The target is a C15 peptidase from Cyanobacteriota, possibly one domain of the full protein: MTIPFLLTSFTTWKPHQNSNSSDDLLERMGQYYPHPERLSLLRKLPVDSQQAIAQTLFNLHSTQPAWVLCCGMAENRDRLSIESNATQKDKILRPAIDLKLLIGGLDRVYISDYAGRFVCEDLYYGVLQEINTLNLPTRALFIHVPILRPDNEKAIINSFIEILHRLECQ

The starting design is a 75-residue minibinder: MDEQDKRMIEKLVEQQWRLFGGEVSEEEFERMARGLSYFSKEVALEALEEIKKRYPDNPEFQRFLDALIKFVRER

The predicted pose of the binder on its target:
């Protein structure tokens, strides 16, 4: 059976970080998502572009998911954000989905046009590039996750679950 | 360094072998071979040889692993 979602998260990369919010979100998804059998969780990817891409693509080919949602921490954002593109040098790759339609009516999710730096953008680009080069049916998004706190965690988890629901209806 | 990658390869190859049910289609082989291509030859070969040590009494798995090893060596 084909699994609908491969979800990825990163590990920490600086000494002051107790956790990575992308991995905190994936942990919560393992605990609270109503259908855990529909998720493949690739948690705590190394913060190294080559290793993150290699591990993600191996999992993508092995499990052949309908969707890959790569998640990264955004320490300076306050809501979930979905990245509209990944850029390397002069080349821009975009997800094969109407993001405005996807997040319509979700006040706590927005579209970002800046995937940040280095590893997050490299991973997103690498996954989109593989899909395009091989004409794979899998589609991919990158989602940045704000720091989870007791006062925002439930809203963020619920927003993420709603995104998954909408993606399954595609 | 490379140890996380080796453990990932070992885990996925073992899981996929169990799902194959003892027979491997050309498509299934190609997916595994492609997945291994994202790692260095050294890391992939070390992981595959480690799996072979764990399952000495499974000739079908040994043949599958040998085919993957040949693919990795020849690319």
């Amino acid at each position: 059976m084909t699994i609908p979602f491969l979800l990825t998260s990163f590990t920490t990369w600086k000494p002051h970080q107790n956790s990575n919010s992308s991995d905190d979100l994936l942990e919560r998804m393992g605990q609270y998502y109503p259908h855990p059998e529909r998720l493949s969780l690739l948690r705590k990817l190394p913060v190294d572009s080559q290793q993150a891409i290699a591990q993600t693509l191996f999992n993508l080919h092995s499990t052949q998911p309908a969707w890959v949602l790569c998640c990264g921490m955004a320490e300076n954002r306050d809501r979930l954000s979905i990245e509209s593109n990944a850029t390397q040098k002069d080349k821009i790759l975009r997800p094969a989905i109407d993001l405005k339609l996807l997040i319509g009516g979700l006040d706590r999710v927005y579209i970002s046009d800046y995937a940040g730096r280095f590893v997050c953008e490299d991973l997103y680009y690498g996954v989109l590039q593989e899909i395009n080069t091989l004409n794979l049916p899998t589609r991919a998004l990158f989602i940045h996750v704000p720091i989870l706190r007791p006062d925002n965690e439930k809203a963020i988890i619920n927003s993420f679950i709603e995104i998954l629901h909408r993606l399954e209806c595609q | 360094m490379d140890e996380q990658d080796k453990r990932m390869i070992e885990k996925l190859v073992e899981q996929q072998w169990r799902l194959f049910g003892g027979e491997v289609s050309e498509e299934e082989f190609e997916r595994m071979a492609r997945g291994l291509s994202y790692f260095s030859k050294e890391v992939a070969l070390e992981a595959l040889e480690e799996i072979k040590k764990r399952y000495p009494d499974n000739p079908e798995f040994q043949r599958f692993l040998d085919a993957l090893i040949k693919f990795v060596r020849e690319r």

The site centers on a target helix bearing Gln51, Ala54, Gln55, Phe58, Asn59, His61 and Ser62. The binder's Ile9, Leu12, Met32, Leu36 and Phe39 surround the target's Phe58, while its Asp5 and Tyr38 add hydrogen bonds on either side. All structures and binding outcomes here come from prediction, not experiment. Each round is compared with the parent sequence, meaning the best design so far.

What does M8F/G35V do to the starting design? It is expected to reduce affinity. In the parent, the binder's Met8 rests on the target's Gln55, and Gly35 just grazes Phe58. Both replacements are bulkier and may crowd the interface, but the variant has no reliable pose to check.

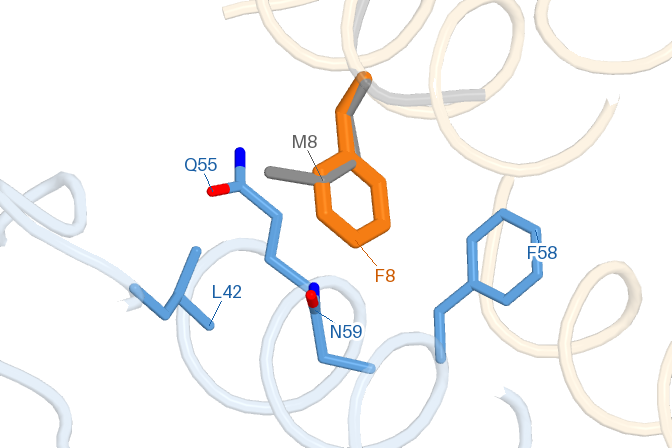
M8F, laid onto the parent's pose near target Leu42, Gln55, Phe58 and Asn59, with the old side chain gray, the new one orange and target residues blue. Only one of the repeated predictions is pictured each time, with dashes for its possible hydrogen bonds; only those that persist from model to model count as bonds in the text.

How about I9R/K11R? This pair comes out ahead in the prediction and becomes the parent. The binder's Lys11 had no stable contact, whereas Arg11 hydrogen-bonds to the target's Gln55 and the backbone of Arg43 and Lys44. Arg9 gives up isoleucine's packing on Phe58, and the binder shifts, losing its hydrogen bonds from Met1 and Asp5. Arginine's reach at position 11 plausibly outweighs these losses.

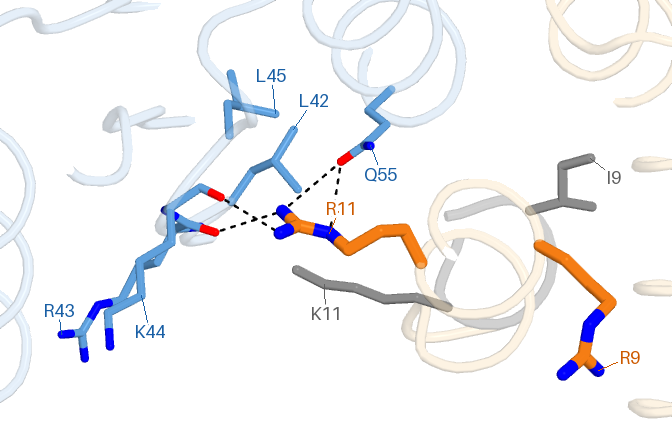
K11R and I9R, with the old binder laid onto the new pose, near target residues Leu42 to Leu45 and Gln55.

What follows from M8F/R11A/W17A? Predicted affinity falls sharply, and no trustworthy pose remains. The alanines remove the binder's Arg11 hydrogen bonds and the Trp17 ring that lay against the target's Phe58, while a rigid ring replaces Met8 beside Gln51 and Gln55. Any of these could be responsible.

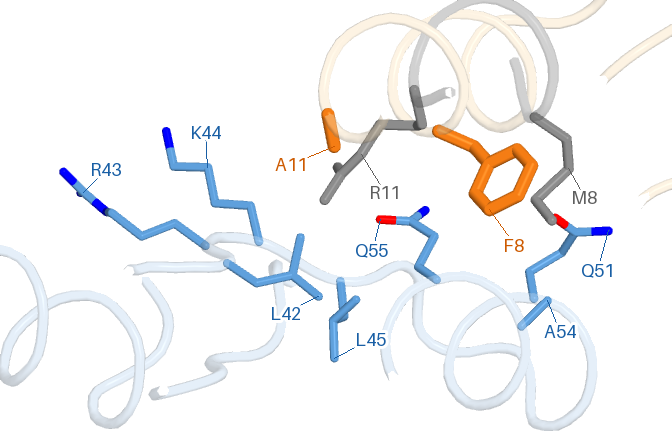
R11A and M8F near target residues Leu42 to Leu45, Gln51, Ala54 and Gln55.

And D5N/M32F/N58D? This variant lands far behind in the prediction, again without a dependable pose. In the parent, the binder's Met32 lies against the target's Phe58 and Ser62, while its Asp5 and Asn58 have no lasting contacts. The mutations' effects cannot be separated here.

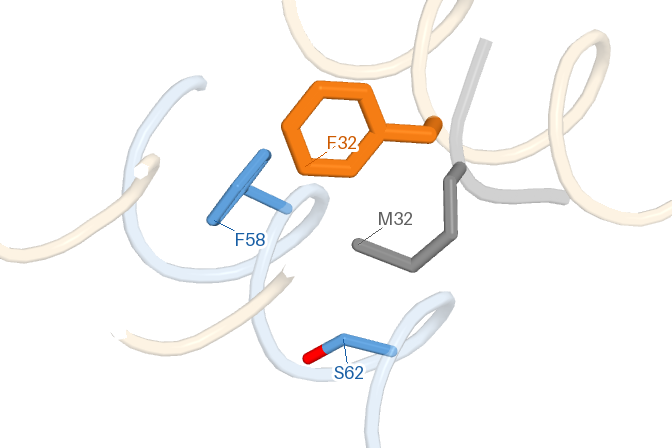
M32F beside target Phe58 and Ser62.

Where does R9I/F39M lead? It is expected to enhance affinity, and both mutations carry forward. The binder's restored Ile9 packs against the target's Phe58 again, and Met39 keeps phenylalanine's contacts with Gln55 and Phe58, though not Ala54. As the pose shifts, Met8 also reaches Phe58 and Asp5 regains its bond to Gln55, while Arg11 lets go of Lys44. Fuller nonpolar cover for the Phe58 ring is a likely explanation.

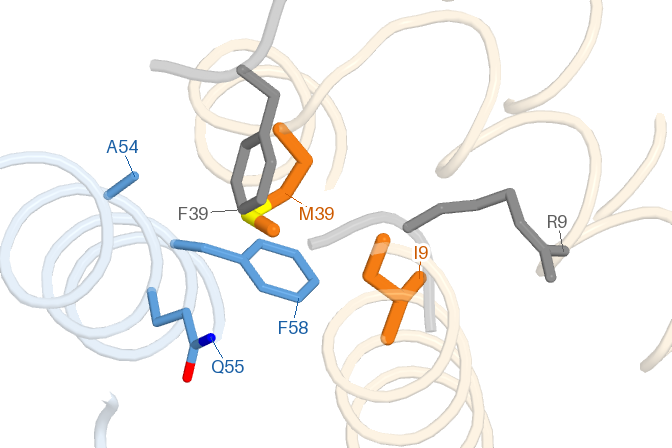
F39M and R9I near target Ala54, Gln55 and Phe58.

What happens with Q4D/Q16E? The pair is expected to reduce affinity greatly. The binder's Gln4 and Gln16 hydrogen-bonded to the target backbone at Lys44 and Ser62, respectively. Both bonds disappear, although Glu16 still touches Thr63. An amide can donate a hydrogen bond to a backbone carbonyl and a carboxylate cannot, which may account for the loss.

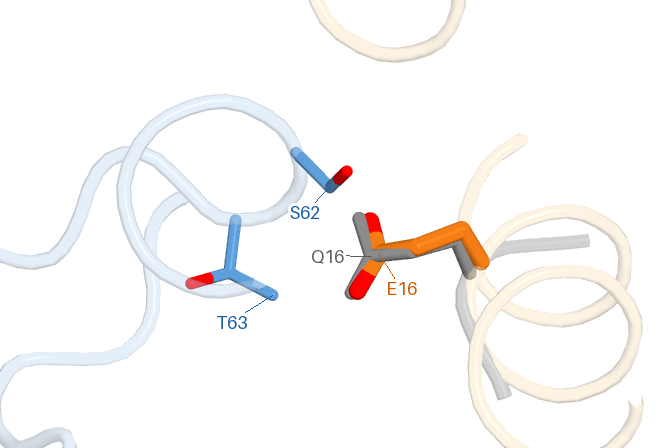
Q16E beside target Ser62 and Thr63.

Does the charge reversal E42K matter? The prediction is essentially level, so the parent stays. Neither glutamate nor lysine at this position in the binder's third helix holds a contact with the target.

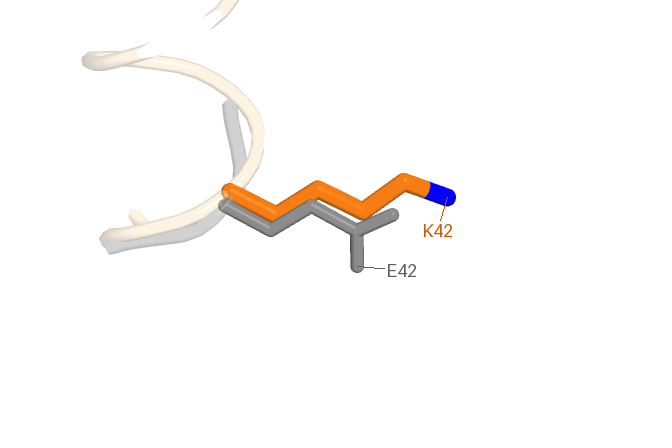
E42K, with no target residue close enough to draw.

What of Q15N? Expected affinity is about the same, and the mutation is not kept. The binder's Gln15 only brushed the target's Ile3 and Ser40. The shorter asparagine loses that touch, and binder Leu19 leaves Ile3, suggesting these peripheral contacts contribute little.

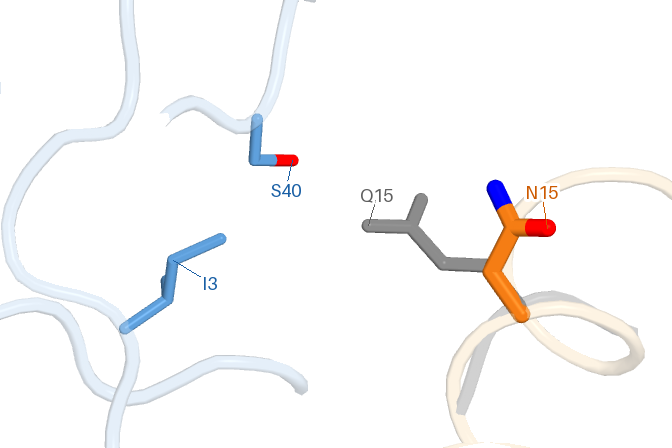
Q15N near target Ile3 and Ser40.

How does M32F fare alone? It comes out ahead in the prediction and joins the parent sequence. The binder's Met32 was by now touching only the target's Ser62, but Phe32 reaches Phe58 too, probably benefiting from ring-to-ring packing. Nearby, binder Arg31 engages His61 and Arg34 forms a salt bridge with Glu130, though a few other packing contacts lapse.

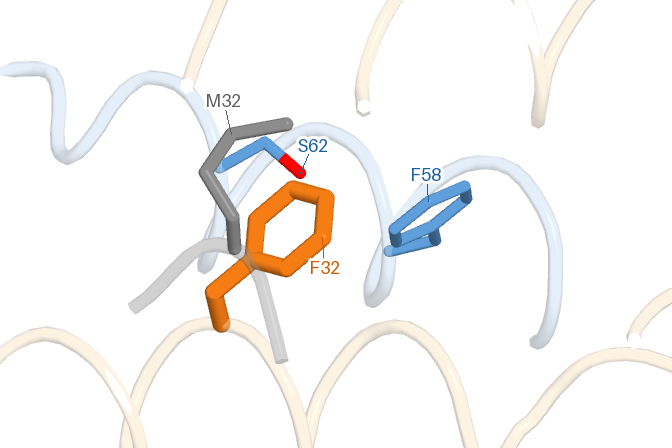
M32F next to target Phe58 and Ser62.

And D5N by itself? It is expected to enhance affinity and is retained. The binder's Asp5 hydrogen-bonded to the target's Gln55, while Asn5 bonds to Gln51 as well, and binder Met1 settles against Gln51. An amide both donates and accepts, which may suit these glutamines. Since D5N and M32F each help singly, N58D becomes a suspect in the fourth round, although the parent also differed then.

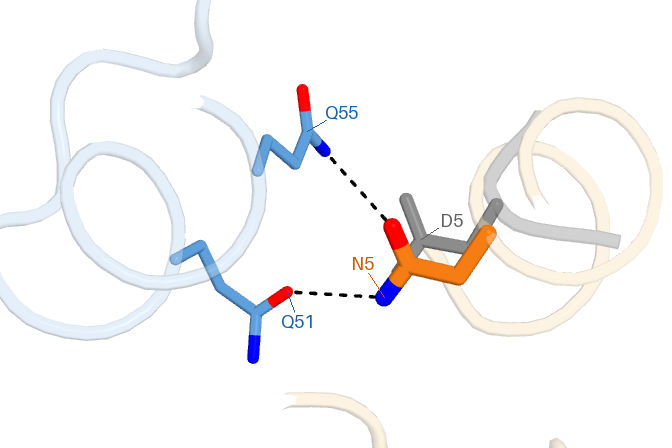
D5N beside target Gln51 and Gln55.

What comes of E28L/P56A/E74S? The prediction puts it ahead, making it the new parent. None of these binder positions steadily touches the target, before or after. Elsewhere, the binder's Gln4 bonds to the Lys44 backbone and Leu12 and Gln16 meet Thr63, while Leu12 leaves Ser62 and Arg31 leaves His61. The effect may be indirect, and the contacts do not reveal which mutation matters.

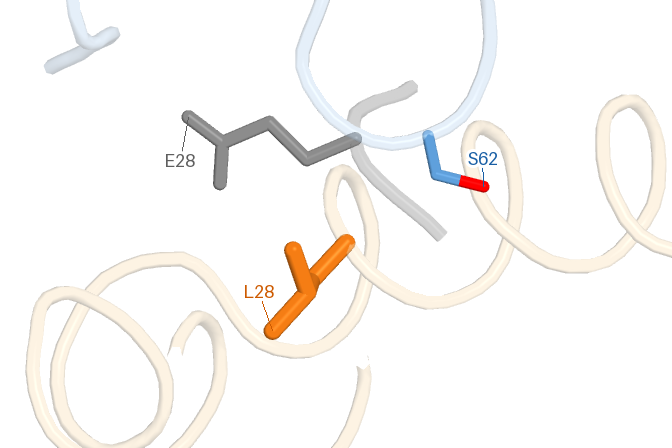
E28L near target Ser62, with the old binder laid onto the new pose.

How does Q4E/F32M/S74E compare? It trails far behind in the prediction. The binder's Glu4 lacks glutamine's bond to the target's Lys44 backbone, as Asp4 did. Met32 still touches Phe58 and Ser62, and position 74 stays out of contact, but binder Phe20 leaves the target's Met1 and Thr2. Losing the amide and the aromatic ring could both contribute.

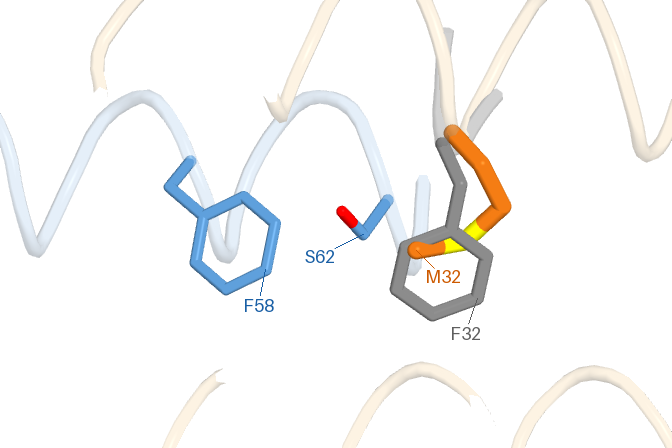
F32M beside target Phe58 and Ser62.

What is the effect of L12F/Q16S/V24F? A large reduction in affinity is expected. The binder's Phe12 keeps leucine's contacts with the target's Phe58, Asn59 and Thr63, the short Ser16 no longer reaches Thr63, and position 24 makes no stable contact either way. The lost reach or the added bulk might be the cause.

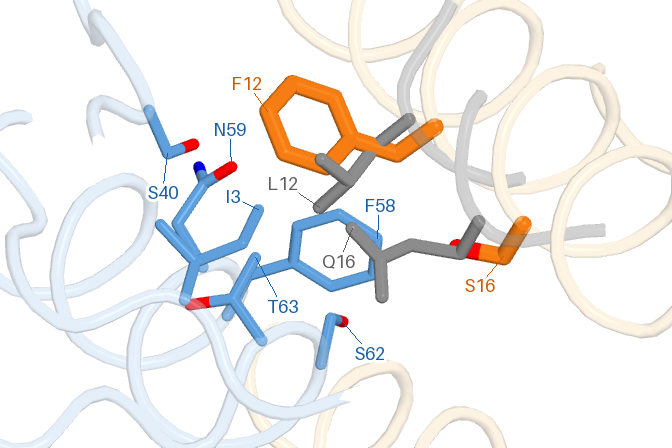
L12F and Q16S among target Ile3, Ser40, Phe58, Asn59, Ser62 and Thr63.

What does M8S change? It comes out far behind in the prediction. The binder's Met8 spanned the target's Leu42, Gln55 and Phe58, whereas serine merely skims Phe58 and Asn59. The Gln4 backbone bond and some packing by Leu12 and Phe20 go too. A small polar side chain apparently leaves this space unfilled.

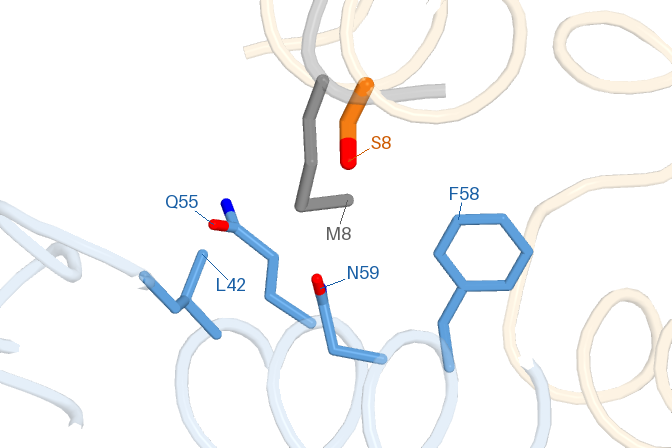
M8S near target Leu42, Gln55, Phe58 and Asn59.

And F32Y? It is expected to reduce affinity substantially. The binder's Phe32 packed against the target's Phe58 and Ser62, but Tyr32 loses Phe58 and scarcely meets Ser62. The added hydroxyl probably fits poorly here, and new contacts from binder Leu12 and Leu19 do not compensate.

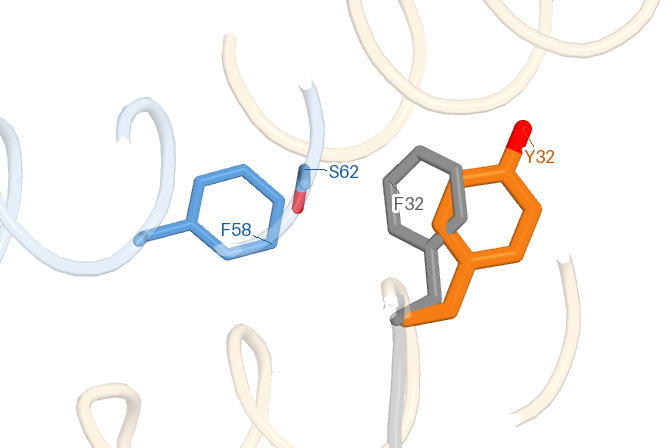
F32Y beside target Phe58 and Ser62.

The best design is therefore the one from the eleventh round, carrying D5N/K11R/E28L/M32F/F39M/P56A/E74S. It comes out far ahead of the start in the prediction, with a confidently modelled interface: MDEQNKRMIERLVEQQWRLFGGEVSEELFERFARGLSYMSKEVALEALEEIKKRYADNPEFQRFLDALIKFVRSR

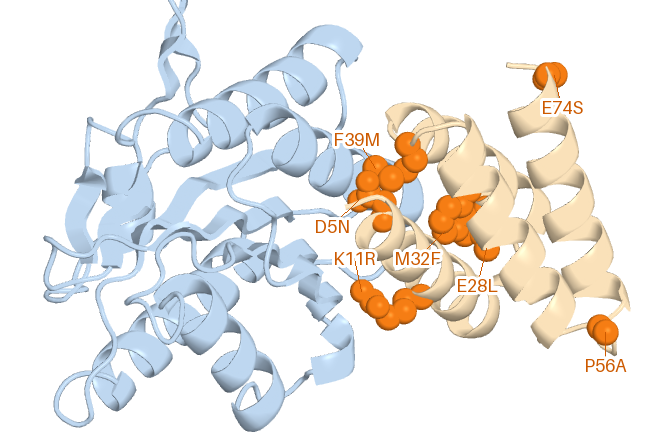
The final complex, with the target pale blue, the binder pale orange and side chains that differ from the start as orange spheres.

So what does this target want? Above all, the predictions favor a nonpolar collar around its Phe58, supplied by the binder's Met8, Ile9, Leu12, Phe32, Leu36 and Met39. The clearest evidence is for long, flexible methionine over serine at position 8, and phenylalanine over methionine or tyrosine at 32. Around the collar, they favor neutral amides: Asn5 toward the target's Gln55 and, less certainly, Gln4 toward the Lys44 backbone and Gln16 toward Thr63. The binder's Tyr38 bonds to His61 and Glu130, and Arg31 to Gln64, though neither was varied. Arg11 arrived with a predicted gain but has no steady contact in the final model.

The predictions argue against shrinking position 8 or adding a hydroxyl to the ring at 32. Acids at 4 and 16 and phenylalanine at 8 or 12 also warrant caution, although each was tried only alongside other mutations.